# Designing a minibinder for a Salmonella tail fiber assembly protein

This site asks one small protein to handle two kinds of chemistry. On one side is an exposed strand edge flanked by aromatic and aliphatic side chains, and on the other is a helix crowded with both positive and negative charges. The target is a tail fiber assembly protein from Salmonella enterica, and the binder is an 82-residue minibinder. All structures here are models, and the effects on binding are computed from them rather than measured.

Target sequence: MACSTGGVDRVPDTDENRRADISGGWQFKDGKVAQRVYSPEELRKRAEAEKVRRLAEAEAAIAPLARAVKLKIATDEEIKQLETWELYSVMVNRVDTSSPTWPEIPL

Starting binder: MSLFELYKKYMPIYEKLAKEEMIKQGLDPDKYDFDIIIDFNKNGEPDGFLLEIKRESKKGKPYYEDIEFDKNGNYLFSYDRQ

Folding the sequences together gives this model.
Amino acid sequence: MACSTGGVDRVPDTDENRRADISGGWQFKDGKVAQRVYSPEELRKRAEAEKVRRLAEAEAAIAPLARAVKLKIATDEEIKQLETWELYSVMVNRVDTSSPTWPEIPL
Amino acid sequence: MSLFELYKKYMPIYEKLAKEEMIKQGLDPDKYDFDIIIDFNKNGEPDGFLLEIKRESKKGKPYYEDIEFDKNGNYLFSYDRQ
Repeated sequence: MACSTGGVDRVPDTDENRRADISGGWQFKDGKVAQRVYSPEELRKRAEAEKVRRLAEAEAAIAPLARAVKLKIATDEEIKQLETWELYSVMVNRVDTSSPTWPEIPL
Repeated sequence: MSLFELYKKYMPIYEKLAKEEMIKQGLDPDKYDFDIIIDFNKNGEPDGFLLEIKRESKKGKPYYEDIEFDKNGNYLFSYDRQ
């Protein structure tokens, strides 16, 4: 639903005036902006989906680099990049999705 | 900037992107109920948003399809939940 506030919606300014910390997820519900509380199960599912995405990204980066190495035509930079992505992939695979700490994505 | 001003600034942008994603998936935004949750960091900057689509299984059981977008509005991943 769009967050357009017509004449009936009296509330959003009041919620904003009461809060100093706006970090987190927010949605428009029942005529006001309200904070979304994420359950542990929802957070775990989000982390599991993020893990799958990161592993797929790593695999896509690794495939051409590994081919260049196998064909003995990889540059020194490509060899270094391959090692970096392989380490990243291993680290992502080991992330605990109930308490995720993500490794930095290779440049 | 206040929470209300931030929400008013970003919701139209993310709603448009959410509807575009629904259409890409073959879901008519006028026929499916959905919600948008905007994530803000401590500095009041958007840190992504969640599109939550109310779906129904072939057996008629309700479920949610959650689609996550990064702070630039790019699709990240999705998952189904009860």

In the starting model, the binder's first helix covers target Ile22, Trp26, Phe28 and Val33, while its first strand pairs with the backbone of target Gly24 and Trp26. The rest of its sheet faces target Arg36 and the charged helix, from Glu42 to Arg53. Each round applies swaps to the parent, meaning the best design so far.

## Round 1: Asp39Phe/Asn41Ser/Tyr79Lys

Versus the parent, Asp39Phe/Asn41Ser/Tyr79Lys is predicted to bind worse. In the parent, binder Asp39 forms a salt bridge with target Arg46 and a hydrogen bond to the Gly25 backbone. Binder Tyr79 lies against target Lys45, Arg46 and Ala49, and binder Asn41 only grazes target Ser23.

The variant cannot be placed reliably, so its contacts are unknown. Removing an acid and adding a lysine near a basic patch is a plausible cost, but the swaps cannot be separated.

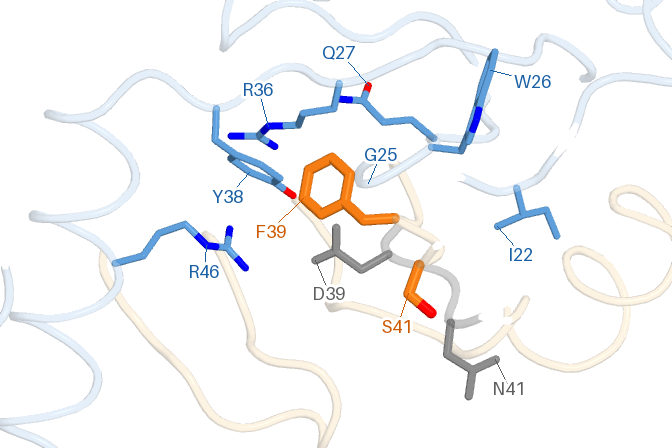
Asp39Phe and Asn41Ser, with old side chains in gray, new ones in orange, and target residues including Gly25, Trp26 and Arg46 in blue. Throughout, dashed lines are the polar contacts of just the one model drawn; the description keeps to bonds found in a majority of the models.

## Round 2: Asp39Glu/Leu50Met

Relative to the parent, Asp39Glu/Leu50Met makes the predicted interaction much stronger. Binder Glu39 keeps the salt bridge to target Arg46 but gives up the hydrogen bond to Gly25. Binder Met50 settles against target Tyr38, which the leucine hardly reaches. Elsewhere, binder Tyr79 gains a hydrogen bond to target Arg46, and binder Phe77 loses contact with target Arg53.

Both new side chains are longer and more flexible, so better reach may be the explanation, though neither is tested alone. Both carry forward.

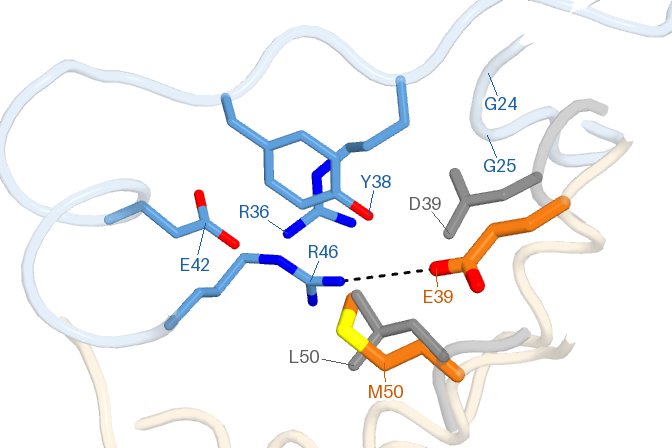
Asp39Glu and Leu50Met with target Arg36, Tyr38, Glu42 and Arg46.

## Round 3: Asp80Asn

For Asp80Asn, the computed result is much weaker binding. Binder Asp80 hydrogen-bonds to target Lys45 through its own backbone, which asparagine could also do, yet the variant has no dependable binding mode. That contact does not explain the loss. The negative charge may matter near the lysine or within the binder's fold.

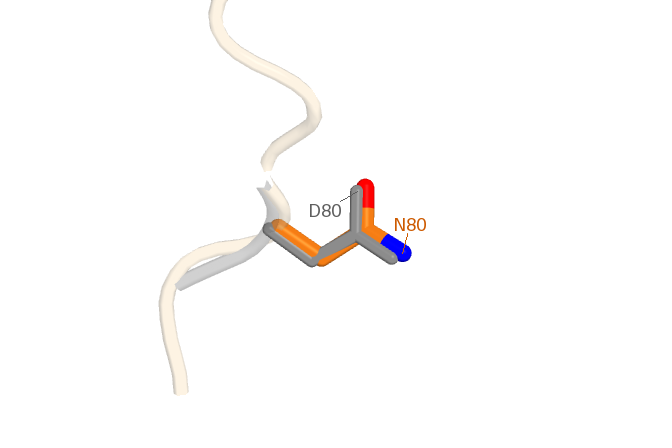
Asp80Asn laid onto the parent's pose, with no target residue close enough to draw.

## Round 4: Tyr7Phe/Phe40Leu/Lys42His

Tyr7Phe/Phe40Leu/Lys42His is predicted to stabilize the complex. Binder Phe7 loses the tyrosine's hydrogen bond to the target Phe28 backbone but still sits against Trp26, Gln27, Phe28 and Val33. Binder Leu40 keeps the backbone pairing with target Gly24 and the contact with Trp26, and adds Ile22. Binder His42 rests on target Ser23 and hydrogen-bonds to it and to Asp21, where the lysine only brushes past.

Nearby, binder Phe4 trades target Val33 for Phe28, binder Leu3 leaves target Ile22, and binder Glu39 gains a hydrogen bond to target Tyr38. A closer fit along the target loop may contribute, but the credit belongs to the set, which becomes the new parent.

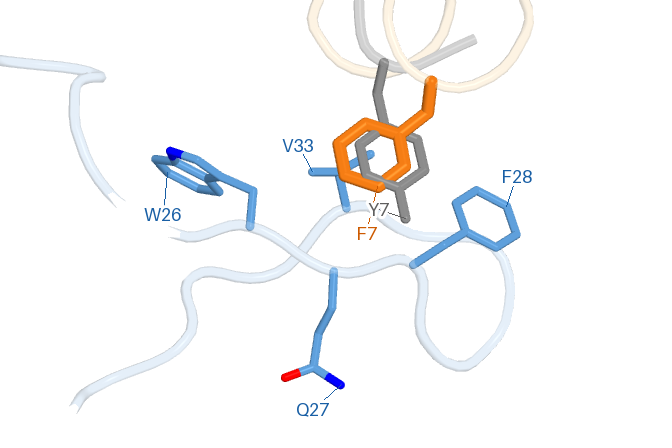
Tyr7Phe with target Trp26, Gln27, Phe28 and Val33.

## Round 5: Phe7Tyr/Gly44Ser/Glu52Lys

Versus the parent, Phe7Tyr/Gly44Ser/Glu52Lys is expected to bind far worse. No trustworthy pose emerges. Tyr7 restores a residue that earlier parents accommodate, and binder Gly44 has only a glancing contact with target Ile22, although a loop glycine can matter for backbone shape. Binder Glu52Lys is the chemical suspect, since it replaces the salt-bridge partner of target Arg36 with a like charge.

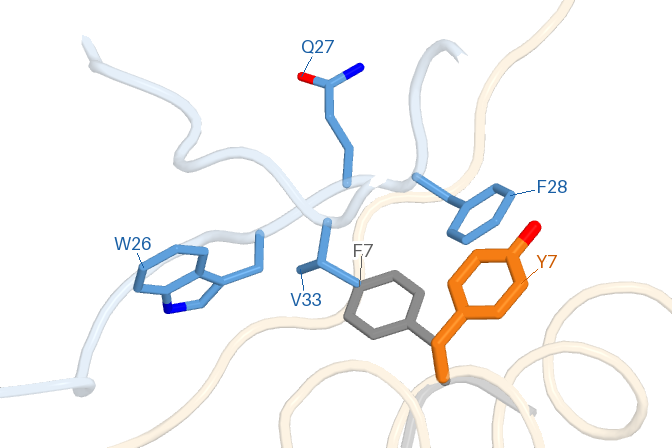
Phe7Tyr laid onto the parent's pose, beside target Trp26, Gln27, Phe28 and Val33.

## Round 6: Phe7Arg/His42Phe/Asp80Leu

Relative to the parent, Phe7Arg/His42Phe/Asp80Leu makes the modelled interaction much weaker. With the variant's placement uncertain, we can only reason from the parent. Binder Arg7 would bring a charge into the hydrophobic patch around target Trp26, and binder Phe42 cannot make histidine's hydrogen bonds. Replacing binder Asp80 is already costly in round 3, so any of these could contribute.

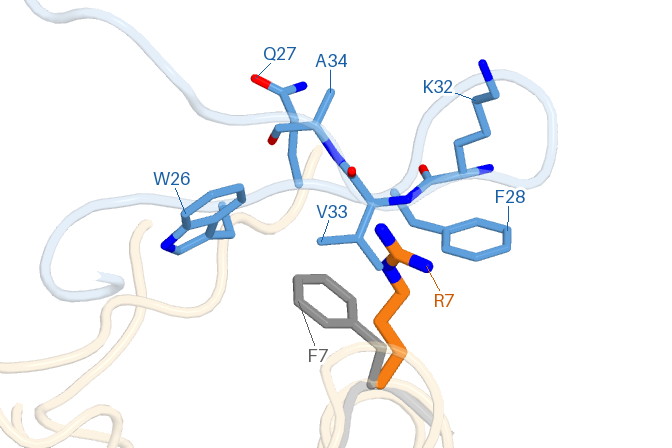
Phe7Arg laid onto the parent's pose, near target Trp26, Phe28, Lys32 and Val33.

## Round 7: Phe7Trp/Glu68Trp/Tyr79Asp

The computed result for Phe7Trp/Glu68Trp/Tyr79Asp is much weaker binding. Binder Trp7 touches only target Phe28, suggesting that the larger ring fits the patch poorly. Binder Trp68 exchanges a salt bridge with target Arg46 for packing against Tyr38 and Arg46. Binder Asp79 pairs with target Lys45 but loses the tyrosine's packing and hydrogen bonds with Glu42 and Arg46.

Neighbors change too, with binder Phe4 leaving target Phe28 and binder Asp80 losing its bond to target Lys45. The blame cannot be divided from this round alone.

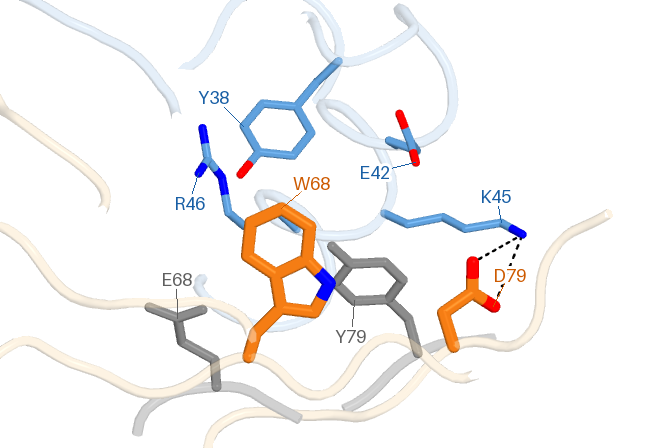
Tyr79Asp and Glu68Trp with target Tyr38, Glu42, Lys45 and Arg46.

## Round 8: Tyr79Ser

Tyr79Ser is predicted to destabilize the complex greatly. In the parent, binder Tyr79 spans target Glu42, Lys45 and Arg46, whereas serine scarcely reaches Lys45. Binder Phe77 also loses target Glu50.

This single swap shows that the position matters in the model. Charged side chains have nonpolar stems, and tyrosine probably suits this helix because its ring can cover those stems while its hydroxyl remains comfortable among the charges.

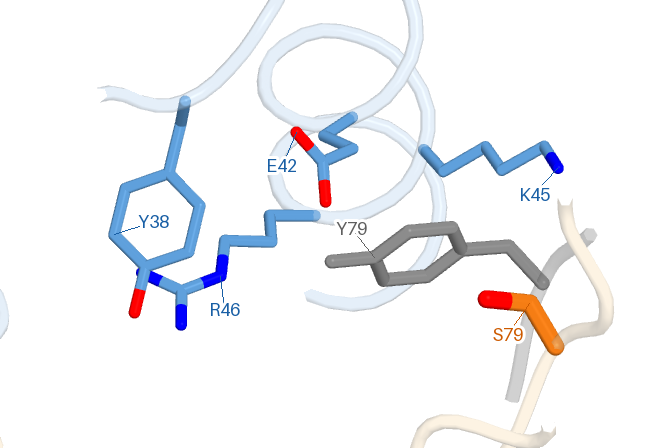
Tyr79Ser with target Tyr38, Glu42, Lys45 and Arg46.

## Round 9: Glu52Lys/Phe77Ala

Versus the parent, Glu52Lys/Phe77Ala is predicted to bind far worse. The model finds no convincing arrangement. Binder Lys52 again removes the partner of target Arg36, and binder Ala77 lacks the ring that covers target Arg46, Ala49 and Glu50. Both variants carrying Lys52 fare badly, but neither isolates it.

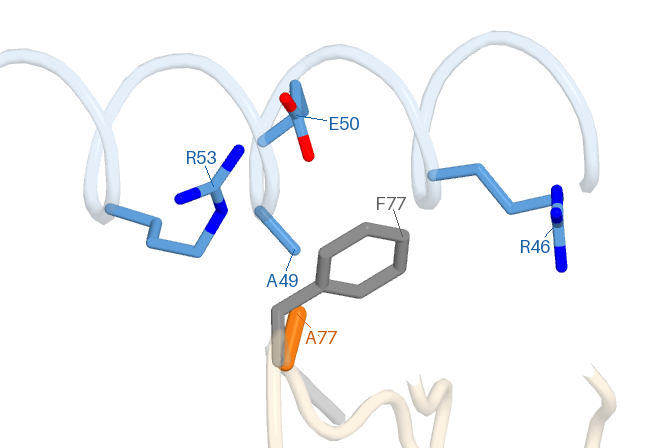
Phe77Ala laid onto the parent's pose, facing target Arg46, Ala49, Glu50 and Arg53.

## Round 10: Glu39Asn/Tyr79Phe/Asp80Ile

Relative to the parent, Glu39Asn/Tyr79Phe/Asp80Ile makes the expected interaction much weaker. The pose is again unresolved. Binder Asn39 cannot form a salt bridge with target Arg46, binder Phe79 lacks the hydroxyl for bonding to target Glu42 and Arg46, and binder Asp80 is gone. That last change might suffice, so we cannot tell whether Phe79 alone would be tolerated.

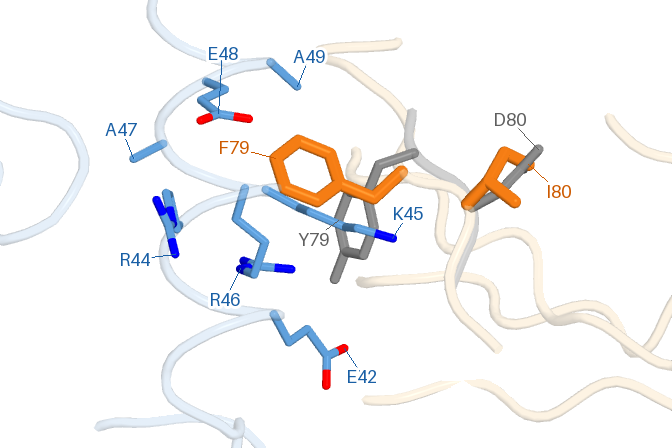
Tyr79Phe and Asp80Ile laid onto the parent's pose, near target Glu42, Lys45, Arg46 and Ala49.

## Round 11: Ile38Asn

For Ile38Asn, the computed result is tighter binding. Binder residue 38 makes the same backbone hydrogen bond with target Trp26 before and after, so the effect appears indirect. On the binder's first helix, Phe4 gains target Gly31, while Lys8 and Met11 reach target Phe28. Meanwhile binder Phe7 loses target Gln27, and binder Tyr79 loses target Glu42.

Replacing the branched isoleucine may let that helix settle around target Phe28. Asn38 carries forward.

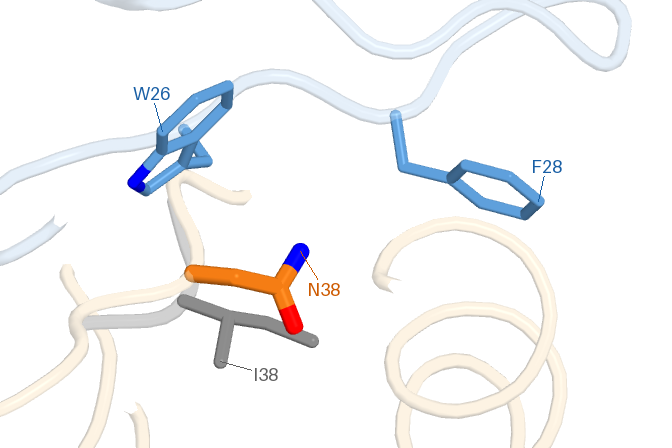
Ile38Asn with target Trp26 and Phe28.

## Round 12: Phe4Ser

Phe4Ser strongly destabilizes the modelled complex. Binder Phe4 lies against target Phe28 and Gly31, and the serine variant cannot be positioned with confidence. A glycine leaves room for a ring to approach the backbone, and a small polar side chain probably leaves this surface uncovered.

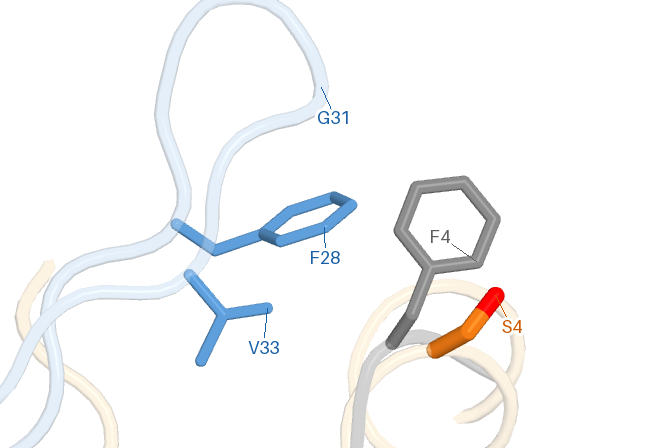
Phe4Ser laid onto the parent's pose, beside target Phe28, Gly31 and Val33.

## Round 13: Leu76Trp/Phe77His/Tyr79Asp

Versus the parent, Leu76Trp/Phe77His/Tyr79Asp is expected to bind far worse. Binder Trp76 adds target Ala49 and Glu50 to the leucine's contact with Arg53, but binder His77 retains only target Ala49. Binder Asp79 again forms a salt bridge with target Lys45 and loses Arg46.

The pose shifts, and binder Phe4 and Lys8 come off target Phe28. As in round 7, the new charge pair does not appear to make up for lost aromatic packing.

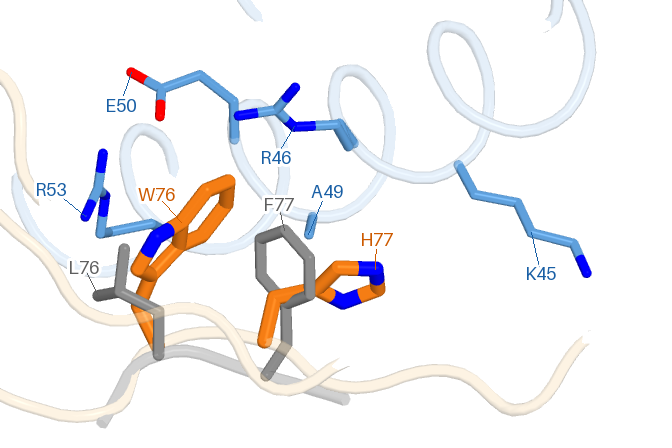
Phe77His and Leu76Trp, with the old binder laid onto the new pose, near target Arg46, Ala49, Glu50 and Arg53.

## Round 14: Glu68Trp

Relative to the parent, Glu68Trp makes the predicted interaction neither appreciably stronger nor weaker. Binder residue 68 trades its salt bridge with target Arg46 for packing against Tyr38 and Arg46. Binder Met50 loses target Tyr38, while binder Asn38 and Glu39 gain hydrogen bonds to the target backbone and binder Phe77 regains target Arg53.

These changes seem to cancel, and the parent keeps Glu68. The result also suggests that the loss in round 7 comes mainly from the other swaps.

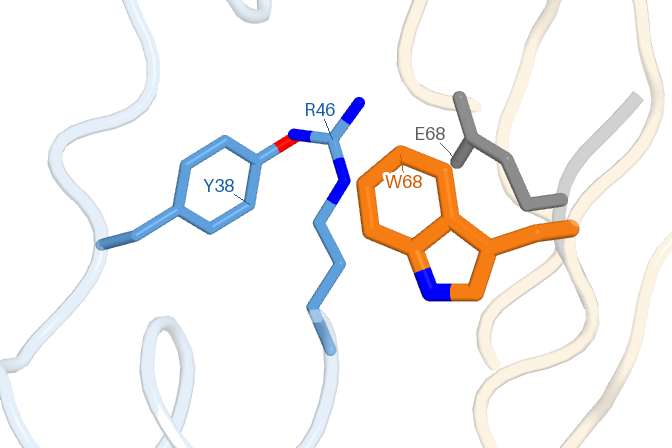
Glu68Trp with target Tyr38 and Arg46.

## Round 15: Asp80Tyr/Arg81Glu

The computed result for Asp80Tyr/Arg81Glu is much weaker binding. Binder Arg81 sits near the like charge of target Arg36, but it also forms a salt bridge with target Glu42. Reversing its charge could simply exchange one repulsion for another. The variant has no reliable pose to check, and losing binder Asp80 might account for the result by itself.

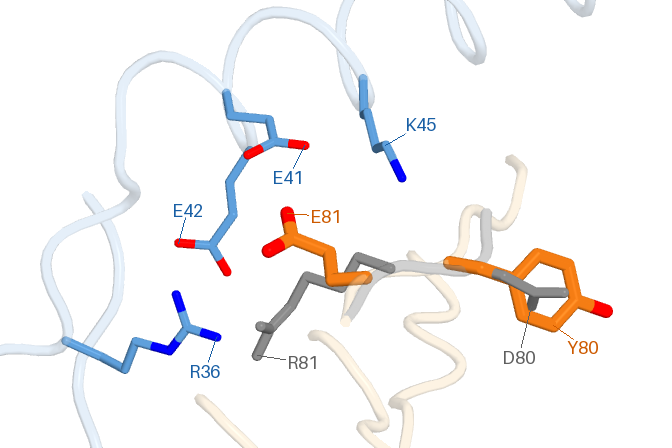
Arg81Glu and Asp80Tyr laid onto the parent's pose, with target Arg36, Glu41, Glu42 and Lys45.

## Round 16: Phe4Thr/Glu39Tyr/His42Arg

Phe4Thr/Glu39Tyr/His42Arg is predicted to destabilize the complex severely. The binder adopts a different pose, in which its Thr4 only skims target Phe28 and Val33. Binder Tyr39 lies against target Gln27 and Arg36, without the glutamate's bonds to Tyr38 and Arg46. Binder Arg42 loses the histidine's hold on target Ser23. Disturbing several anchors together plausibly explains the move, and the parent stays.

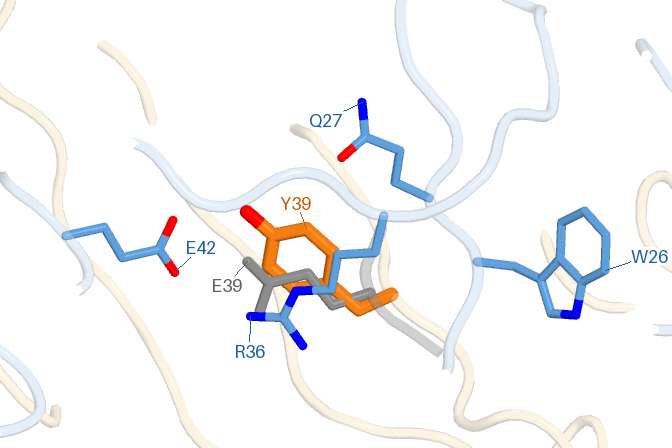
Glu39Tyr, with the old binder laid onto the new pose, near target Trp26, Gln27, Arg36 and Glu42.

## The resulting design

The best design is the one from round 11, carrying Tyr7Phe/Ile38Asn/Asp39Glu/Phe40Leu/Lys42His/Leu50Met. It is predicted to bind far better than the start, and its interface is modelled with confidence.

Final binder: MSLFELFKKYMPIYEKLAKEEMIKQGLDPDKYDFDIINELNHNGEPDGFMLEIKRESKKGKPYYEDIEFDKNGNYLFSYDRQ

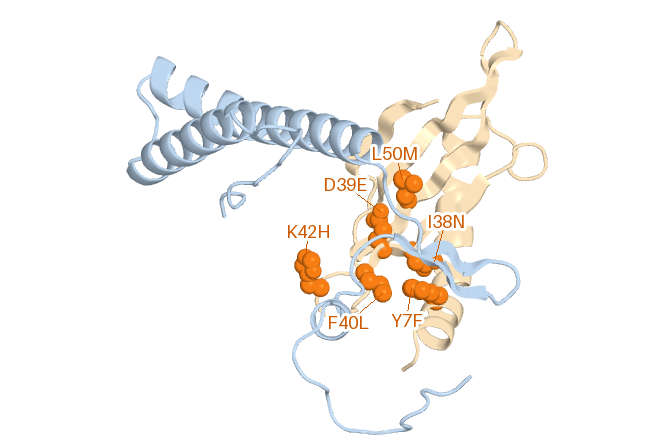
The final complex, with the target in pale blue, the binder in pale orange, and side chains that differ from the start as orange spheres.

## What this target wants

Over target Trp26, Phe28 and Val33, the predictions favor a hydrophobic helix face with phenylalanines at binder positions 4 and 7. Serine at position 4 is costly by itself, while arginine and tryptophan at 7 appear only in losing combinations. Along the strand edge, they favor backbone pairing through binder Asn38 and Leu40, with binder His42 bonding to target Ser23.

On the charged side, the favored design places binder Glu39 against target Arg46, Glu52 against target Arg36 and Met50 on target Tyr38. Binder position 68 accepts either glutamate or tryptophan. Binder Phe77 and Tyr79 lay their rings across the target helix, with the clearest evidence for Tyr79.

The predictions argue against shrinking those rings, exchanging them for charges, or putting a lysine opposite target Arg36, although much of that evidence comes from combined swaps. They also favor keeping binder Asp80, where even asparagine is costly for reasons the contacts do not reveal.